# Minibinder designs against a Microlunatus oxidoreductase

The target is an oxidoreductase from Microlunatus sp. Gsoil 973.

Target sequence: MSGPNWLRATITDAEPLTDRSRSLRLTVPGWTASLPGQHVDVRLTAPDGYQAARSYSLATSGPGEDLELGIDRLPDGEVSPYLVDIAQIGDSLEVRGPLGGWFVWRPDDPRPIQMIAGGSGVVPFIAMIRARAAAPDGTPFRLLYSVGSPATSMYRSYLENPPAGVTVDWIYSRTAPAGTTRPAGRLTKLDLEKCAVPVHDGPLNYICGSTGFAEHVSQLLIDQGHPASMIKIERYGGN

Starting binder: MKKEEEELEELEKKLIELLERFKKKTKNKEQIKKIIELFKKAKMNKEKVEKIIEMLEELDKDEEFQGISPSYYLFFIRIIS

Folding the sequences together gives this model.
């Protein structure tokens, strides 16, 4: 069975999120819908016909032809440096999707949701939180956001004032704000004991980040007693 | 060796001069500034600089220049990688 077609997209808005990341809004004629947690492929084509394609998480979901991507620049990348540093409103590029069916949240799921993000792994959780805010009977959401510092936090202003029913805890790995009692460092067992949803509440766990982050956090959850069947993992930048 | 370094410096000067002309043509001057920074960091050899200059000279013929397109960007970063 053939995959989805490539659609022509136009950049309609761009906003810096950090020194190294951007929110891009696209209009994509022919797009139908996505579920929160899904991603797209973005393709650029050079004048000699060379193509480069990379996957990016959607920060939005639902019907309509307008999409938002949250993009972190990879220093050695072919696509993300263009999207973050060079792209301008009116530029055309190609998108394909929605992609991914495992790492999704469905509004009729009654389970509490635990989201654990590393760096740009927060982007699919932005889509989930926005979808929850639009749903009439939202289950409790908890986000543990591991990120180097406040300055490198994507979607910071949104997450500092989250929608009702959503709790956000910040885990700063490099530099914490002045007056913070938790010393800067990677997410630990103690962080989960203090901040995470208890195992007996039966949460559905979503982990998104680098390979090393995802391996570390999933092991911590398993050691706490979360069943493996209740842990969903997505790696960002998995080209 | 010394001659090769001088030829590279001449080509890099020409490259920057071309990009400064593009900066004058576009409303999005910040885009071109970032392209200049990209090329300066790349530490290119003579052959790579010549390929980029050739493409920029073709682009310079475009009287309706609005900025570096995604397709030209991809071409450039493939050369410098």
């Amino acid at each position: 069975m053939s995959g989805p077609n490539w659609l022509r997209a136009t950049i309609t808005d761009a906003e810096p999120l950090t020194d190294r990341s951007r929110s891009l809004r696209l209009t994509v004629p022919g797009w139908t819908a996505s579920l929160p947690g899904q991603h797209v492929d973005v393709r650029l084509t050079a004048p000699d016909g060379y193509q480069a394609a990379r996957s990016y998480s959607l920060a939005t979901s639902g019907p309509g032809e307008d999409l938002e991507l949250g993009i972190d620049r990879l220093p050695d990348g072919e696509v993300s440096p263009y999207l973050v540093d060079i792209a301008q409103i009116g530029d055309s590029l190609e998108v394909r999707g929605p992609l991914g069916g495992w790492f999704v949240w469905r509004p009729d799921d009654p389970r509490p949701i635990q989201m654990i993000a590393g760096g740009s792994g927060v982007v699919p959780f932005i889509a989930m939180i926005r979808a929850r805010a639009a749903a009439p009977d939202g289950t409790p959401f908890r986000l543990l956001y591991s990120v180097g510092s406040p300055a490198t936090s994507m979607y910071r202003s949104y997450l500092e004032n989250p929608p009702a029913g959503v709790t956000v805890d910040w885990i700063y790995s490099r530099t914490a704000p002045a007056g913070t009692t938790r010393p800067a460092g990677r997410l630990t067992k103690l962080d989960l004991e203090k901040c995470a949803v208890p195992v007996h509440d039966g949460p559905l766990n979503y982990i998104c980040g680098s390979t090393g982050f995802a391996e570390h956090v999933s092991q911590l959850l398993i050691d706490q007693g979360h069943p493996a069947s209740m842990i969903k993992i997505e790696r960002y930048g998995g080209n | 060796m010394k001659k090769e370094e001088e030829e590279l410096e001449e080509l890099e000067k020409k490259l920057i001069e071309l990009l400064e002309r593009f900066k004058k043509k576009t409303k999005n001057k910040e885009q071109i500034k970032k392209i200049i920074e990209l090329f300066k960091k790349a530490k290119m050899n003579k052959e790579k600089v010549e390929k980029i200059i050739e493409m920029l000279e073709e682009l310079d013929k475009d009287e309706e220049f609005q900025g570096i397109s995604p397709s030209y960007y991809l071409f450039f970063i493939r050369i410098i990688s």

All structures here are computer models, and the effects on binding are predicted from their interfaces, not measured.

## L74A and F75S

The first design shrinks two residues on binder helix 4. L74 lies across target L44, T45, A46, Y50, Q51 and A52, while F75 rests on target P47. The pair is computed to be favorable, and this design becomes the template for further changes. A74 keeps contact with target A46, S75 only grazes the surface, and binder Y73 now reaches target L44. Less bulk may let the helix seat better, though neither change is tested alone.

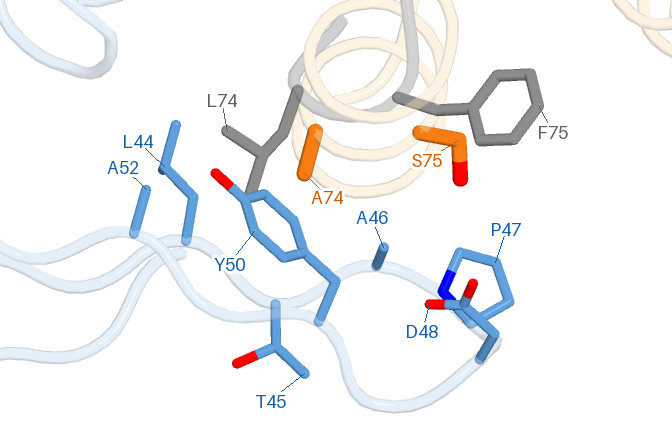
L74A and F75S near target L44, A46, P47 and Y50, with old side chains in gray, new ones in orange and target residues in blue. Each close-up shows one of several predicted models, with close polar atoms joined by dashes; some don't hold up in repeat predictions, and the text doesn't count them.

## E12K and Q66T

Binder E12, on helix 1, has no lasting target contact, while loop residue Q66 hydrogen-bonds through its backbone to target Q88. The changes are predicted to be harmless but bring no gain, so the template stays. T66 only brushes Q88, which suggests that this hydrogen bond is dispensable.

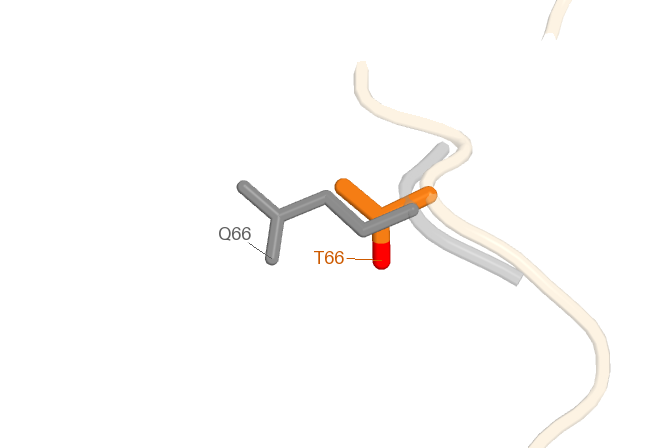
Q66T, with no target residue near enough to draw.

## I35L and P70A

On helix 2, I35 touches target I86; on helix 4, P70 sits against target Y82 and D91. Changing both is predicted to be very harmful, and the template is kept. The binder no longer has a reliable placement, so there are no new contacts to explain the loss.

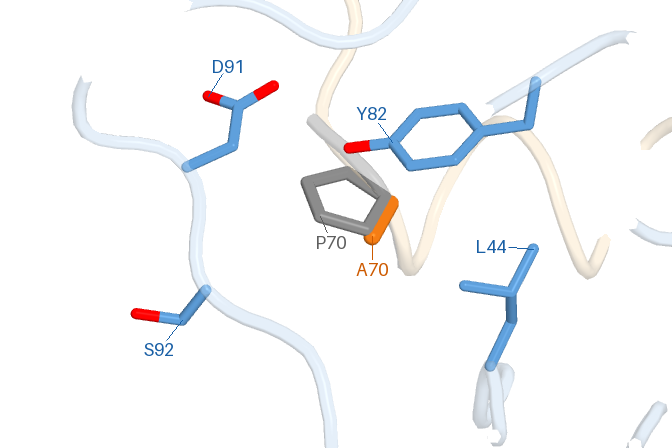
P70A beside target L44, Y82, D91 and S92.

## K34E and A74V

K34, on helix 2, lies against target D85 and near the like-charged target R73. Binder A74 touches target A46. This design is computed to be strongly unfavorable and is dropped. Its position on the target is uncertain. Glutamate may be repelled by D85, and branched valine may fit poorly on this helix face.

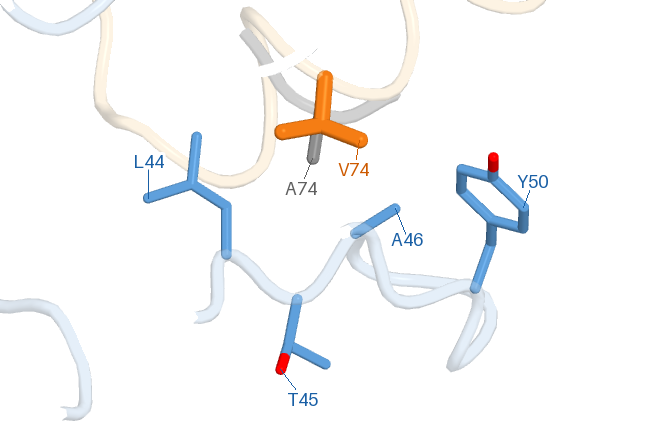
A74V among target L44, T45, A46 and Y50.

## R21K and L38I

Neither R21 on helix 1 nor L38 on helix 2 makes steady contact with the target. These conservative changes are predicted to be helpful, and both enter the template. K21 stays off the interface, and I38 just reaches target I86. So light a contact does not readily explain the gain.

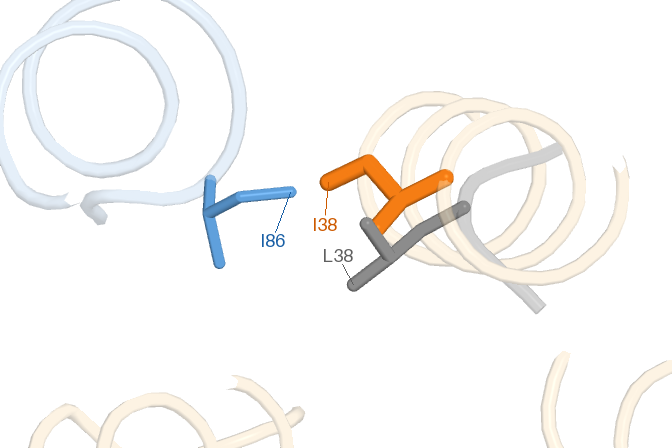
L38I next to target I86.

## I35L and I77A

Binder I35 leans on target I86, and I77, on helix 4, on target E78. The combination is computed to be favorable and is carried forward. L35 and A77 keep the same partners, and binder I68 joins the cluster around I86. Binder Y73 loses its contact with target L44 and its hydrogen bond to the E78 backbone. A smaller residue at 77 may let the binder shift to enclose I86 better, although L35 could also contribute.

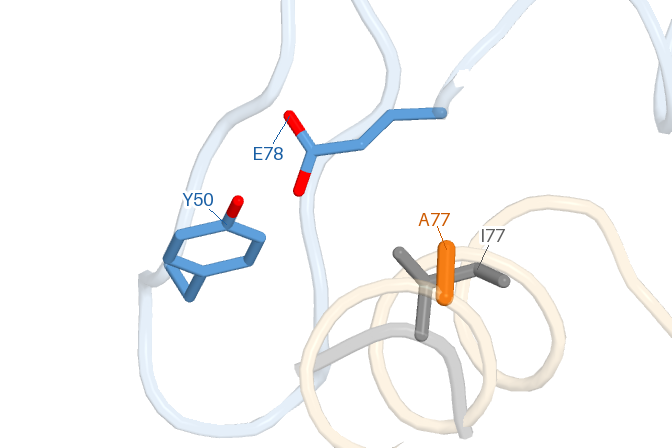
I77A near target Y50 and E78.

## K34E and Y73R

Binder K34 contacts target D85, and the ring of Y73, on helix 4, lies against target Y82 and I86. Predicted to be severely harmful, the pair is not kept. No dependable bound arrangement emerges. Arginine would put a charge into a largely nonpolar contact, and E34 would again face an acidic residue; either could be responsible.

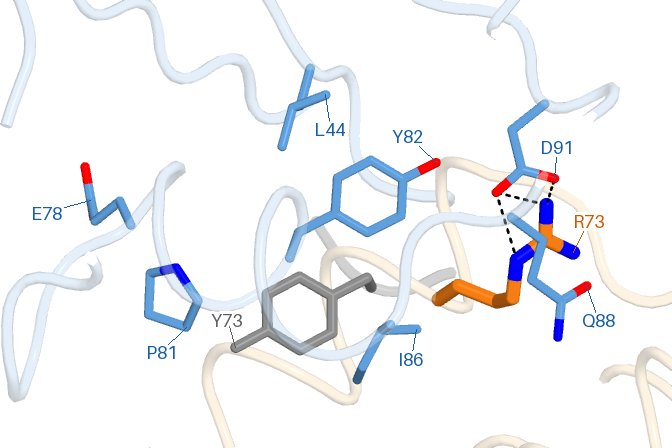
Y73R amid target L44, E78, P81, Y82 and I86.

## I38K and P70L

In the template, I38 touches target I86, and P70 meets target Y82 and D91. Replacing them is computed to be highly unfavorable, so both stay. The model cannot place this binder with confidence. Lysine may disrupt the nonpolar cluster around I86, or leucine may be too large for the space beside Y82.

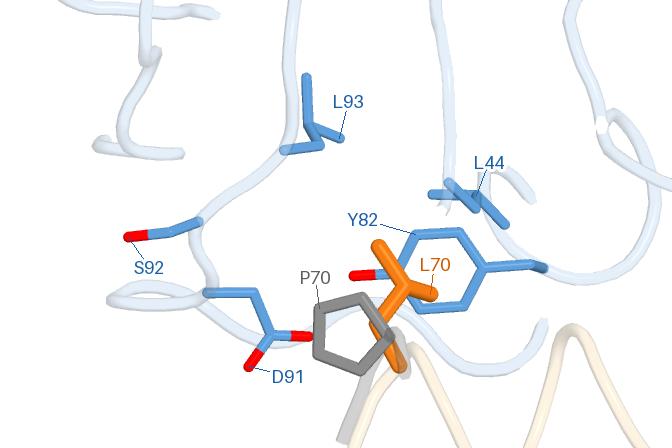
P70L, laid onto the template's pose, near target L44, Y82, D91 and L93.

## Q31I and A77F

Q31, on helix 2, hydrogen-bonds to the backbone of target I86 and contacts both I86 and Q88. Binder A77 touches target E78. The changes are predicted to be very harmful and are discarded. I31 still touches I86 and Q88, but its side chain cannot form the hydrogen bond. F77 spreads over target G77 and E78. The lost bond, or a bulky ring beside a charged residue, probably outweighs the added contact.

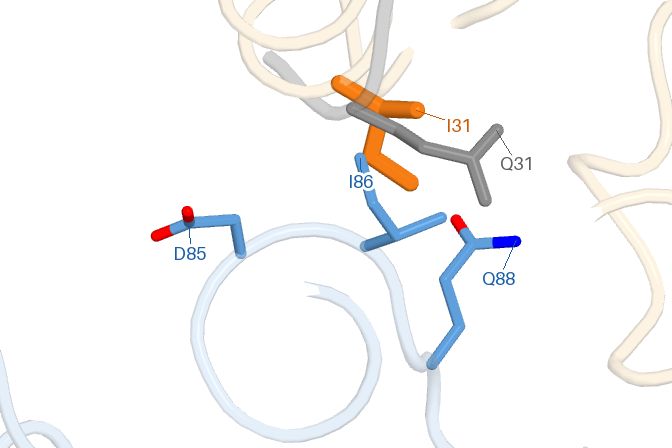
Q31I beside target D85, I86 and Q88.

## Q31E and K34A

This design alters binder Q31, with its bond to the target I86 backbone, and binder K34, which rests on target D85. It is computed to be strongly unfavorable, leaving the template as it is. The binder finds no well-defined position. Charged glutamate cannot donate a hydrogen bond as glutamine can, and both changes make helix 2 more negative near D85, which may explain the loss.

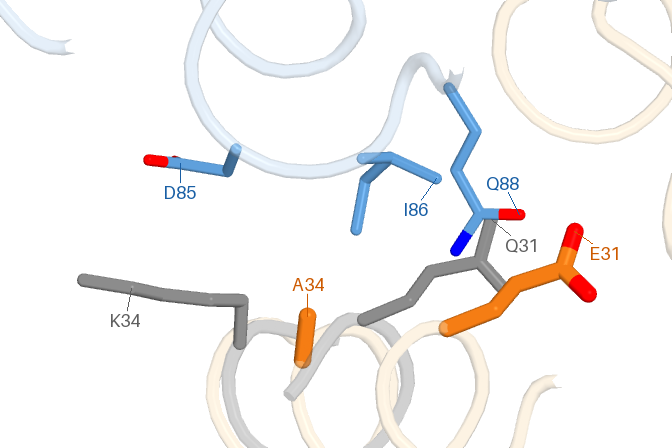
Q31E and K34A facing target D85, I86 and Q88.

## M55I and P70A

M55, on helix 3, has no regular target contact, while binder P70 touches target Y82 and D91. Together the changes are predicted to be helpful, and they join the template. A70 keeps Y82 but gives up D91, and I55 remains off the interface, so the contacts do not explain the gain. P70A fares badly in the earlier pairing with I35L, yet now coexists with L35. Its effect apparently depends on the surrounding sequence.

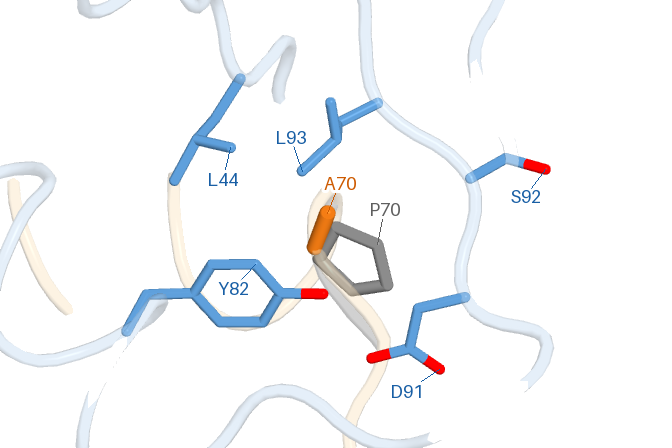
P70A with target L44, Y82, D91, S92 and L93.

## K40F and Y73Q

K40, on helix 2, makes no consistent contact, whereas binder Y73 covers target Y82 and I86. The design is computed to be highly unfavorable and is set aside. Its docking is unresolved. Losing the aromatic ring is a plausible cause, as with Y73R, though F40 could also disturb the binder.

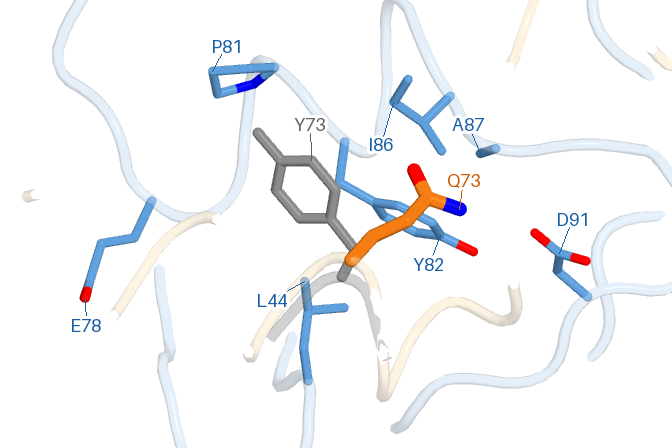
Y73Q, overlaid on the template's pose, near target L44, P81, Y82 and I86.

## N28K and Y73F

Binder loop residue N28 hydrogen-bonds to target Q88, and binder Y73 sits on target Y82 and I86. This pair is predicted to be very harmful and is not adopted. K28 still bonds to Q88, and F73 keeps its partners and adds target P81. However, binder L35 leaves I86, and binder Q66 loses its backbone bond to Q88. The longer lysine or the missing hydroxyl may shift the binder enough to loosen its hold around I86.

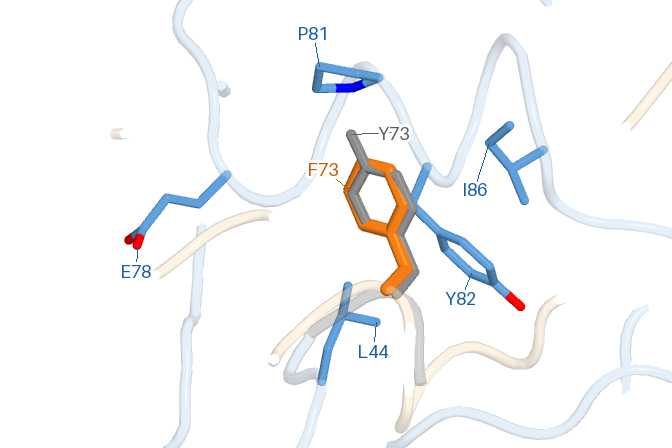
Y73F among target L44, E78, P81, Y82 and I86.

## S71T and S75K

Both serines lie on helix 4 and skim target A46 and P47, with S71 also near target T45. Enlarging them is computed to be strongly unfavorable, so the serines remain. No convincing complex forms in the model. Their light contacts may mean that these positions mainly provide clearance for the target loop.

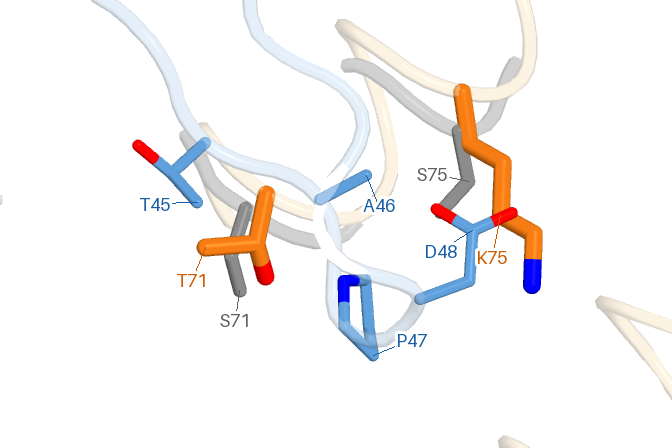
S71T and S75K beside target T45, A46, P47 and D48.

## I68V and A74L

Binder loop residue I68 contacts target I86, and binder A74 nestles against target L44 and A46. The changes are predicted to be severely harmful, and neither is retained. The bound orientation becomes uncertain. Leucine fits at 74 in the starting binder but may crowd the interface as it now sits, while the shorter valine may cover I86 less well.

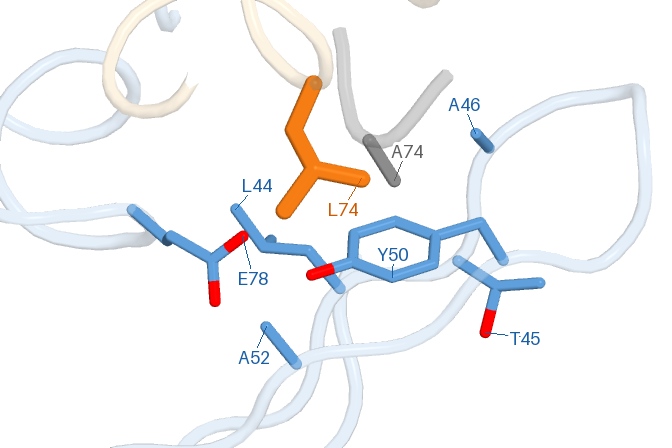
A74L against target L44, A46, Y50 and A52.

## A74G and R78H

Binder A74 touches target L44 and A46. One helical turn along, R78 forms a salt bridge with target D48 and lies against target Y50. This design is computed to be highly unfavorable and does not replace the template. It has no trustworthy placement. Glycine may loosen the helix and leave a gap, and histidine, shorter and mostly neutral, is unlikely to preserve the salt bridge.

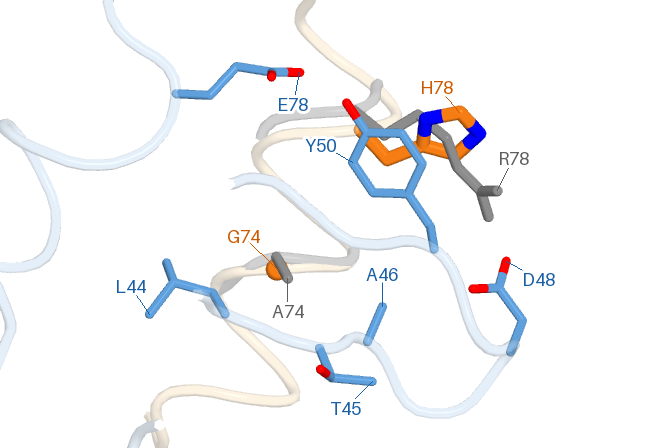
A74G and R78H near target L44, A46, D48 and Y50.

## The final design and what the target wants

The best design carries R21K, I35L, L38I, M55I, P70A, L74A, F75S and I77A, and is computed to be far more favorable than the start.

Final binder: MKKEEEELEELEKKLIELLEKFKKKTKNKEQIKKLIEIFKKAKMNKEKVEKIIEILEELDKDEEFQGISASYYASFARIIS

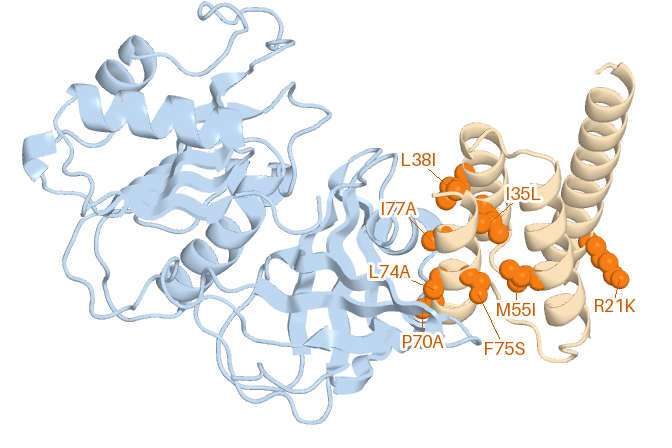
The whole final complex, with the target in pale blue, the binder in pale orange and side chains that differ from the start as orange spheres.

The predictions favor nonpolar side chains around target I86, supplied by binder L35, I38 and I68, with binder Y73 spanning target I86 and Y82. Polar contacts border this patch: binder Q31 bonds to the I86 backbone, binder N28 bonds to target Q88, and binder K34 sets a positive charge beside target D85. Along helix 4, Y72 rests on target P47, though it is never varied, and R78 pairs with target D48.

Elsewhere on that helix face, the predictions favor small residues: alanine at 70, 74 and 77, and serine at 71 and 75. They argue against added bulk there, glycine at 74, charges at 38 or 73, acidic residues at 31 or 34, and replacing Q31, Y73 or R78. Because every design makes two changes, these preferences are inferred from combinations, and a change that fares poorly in one template may still suit another.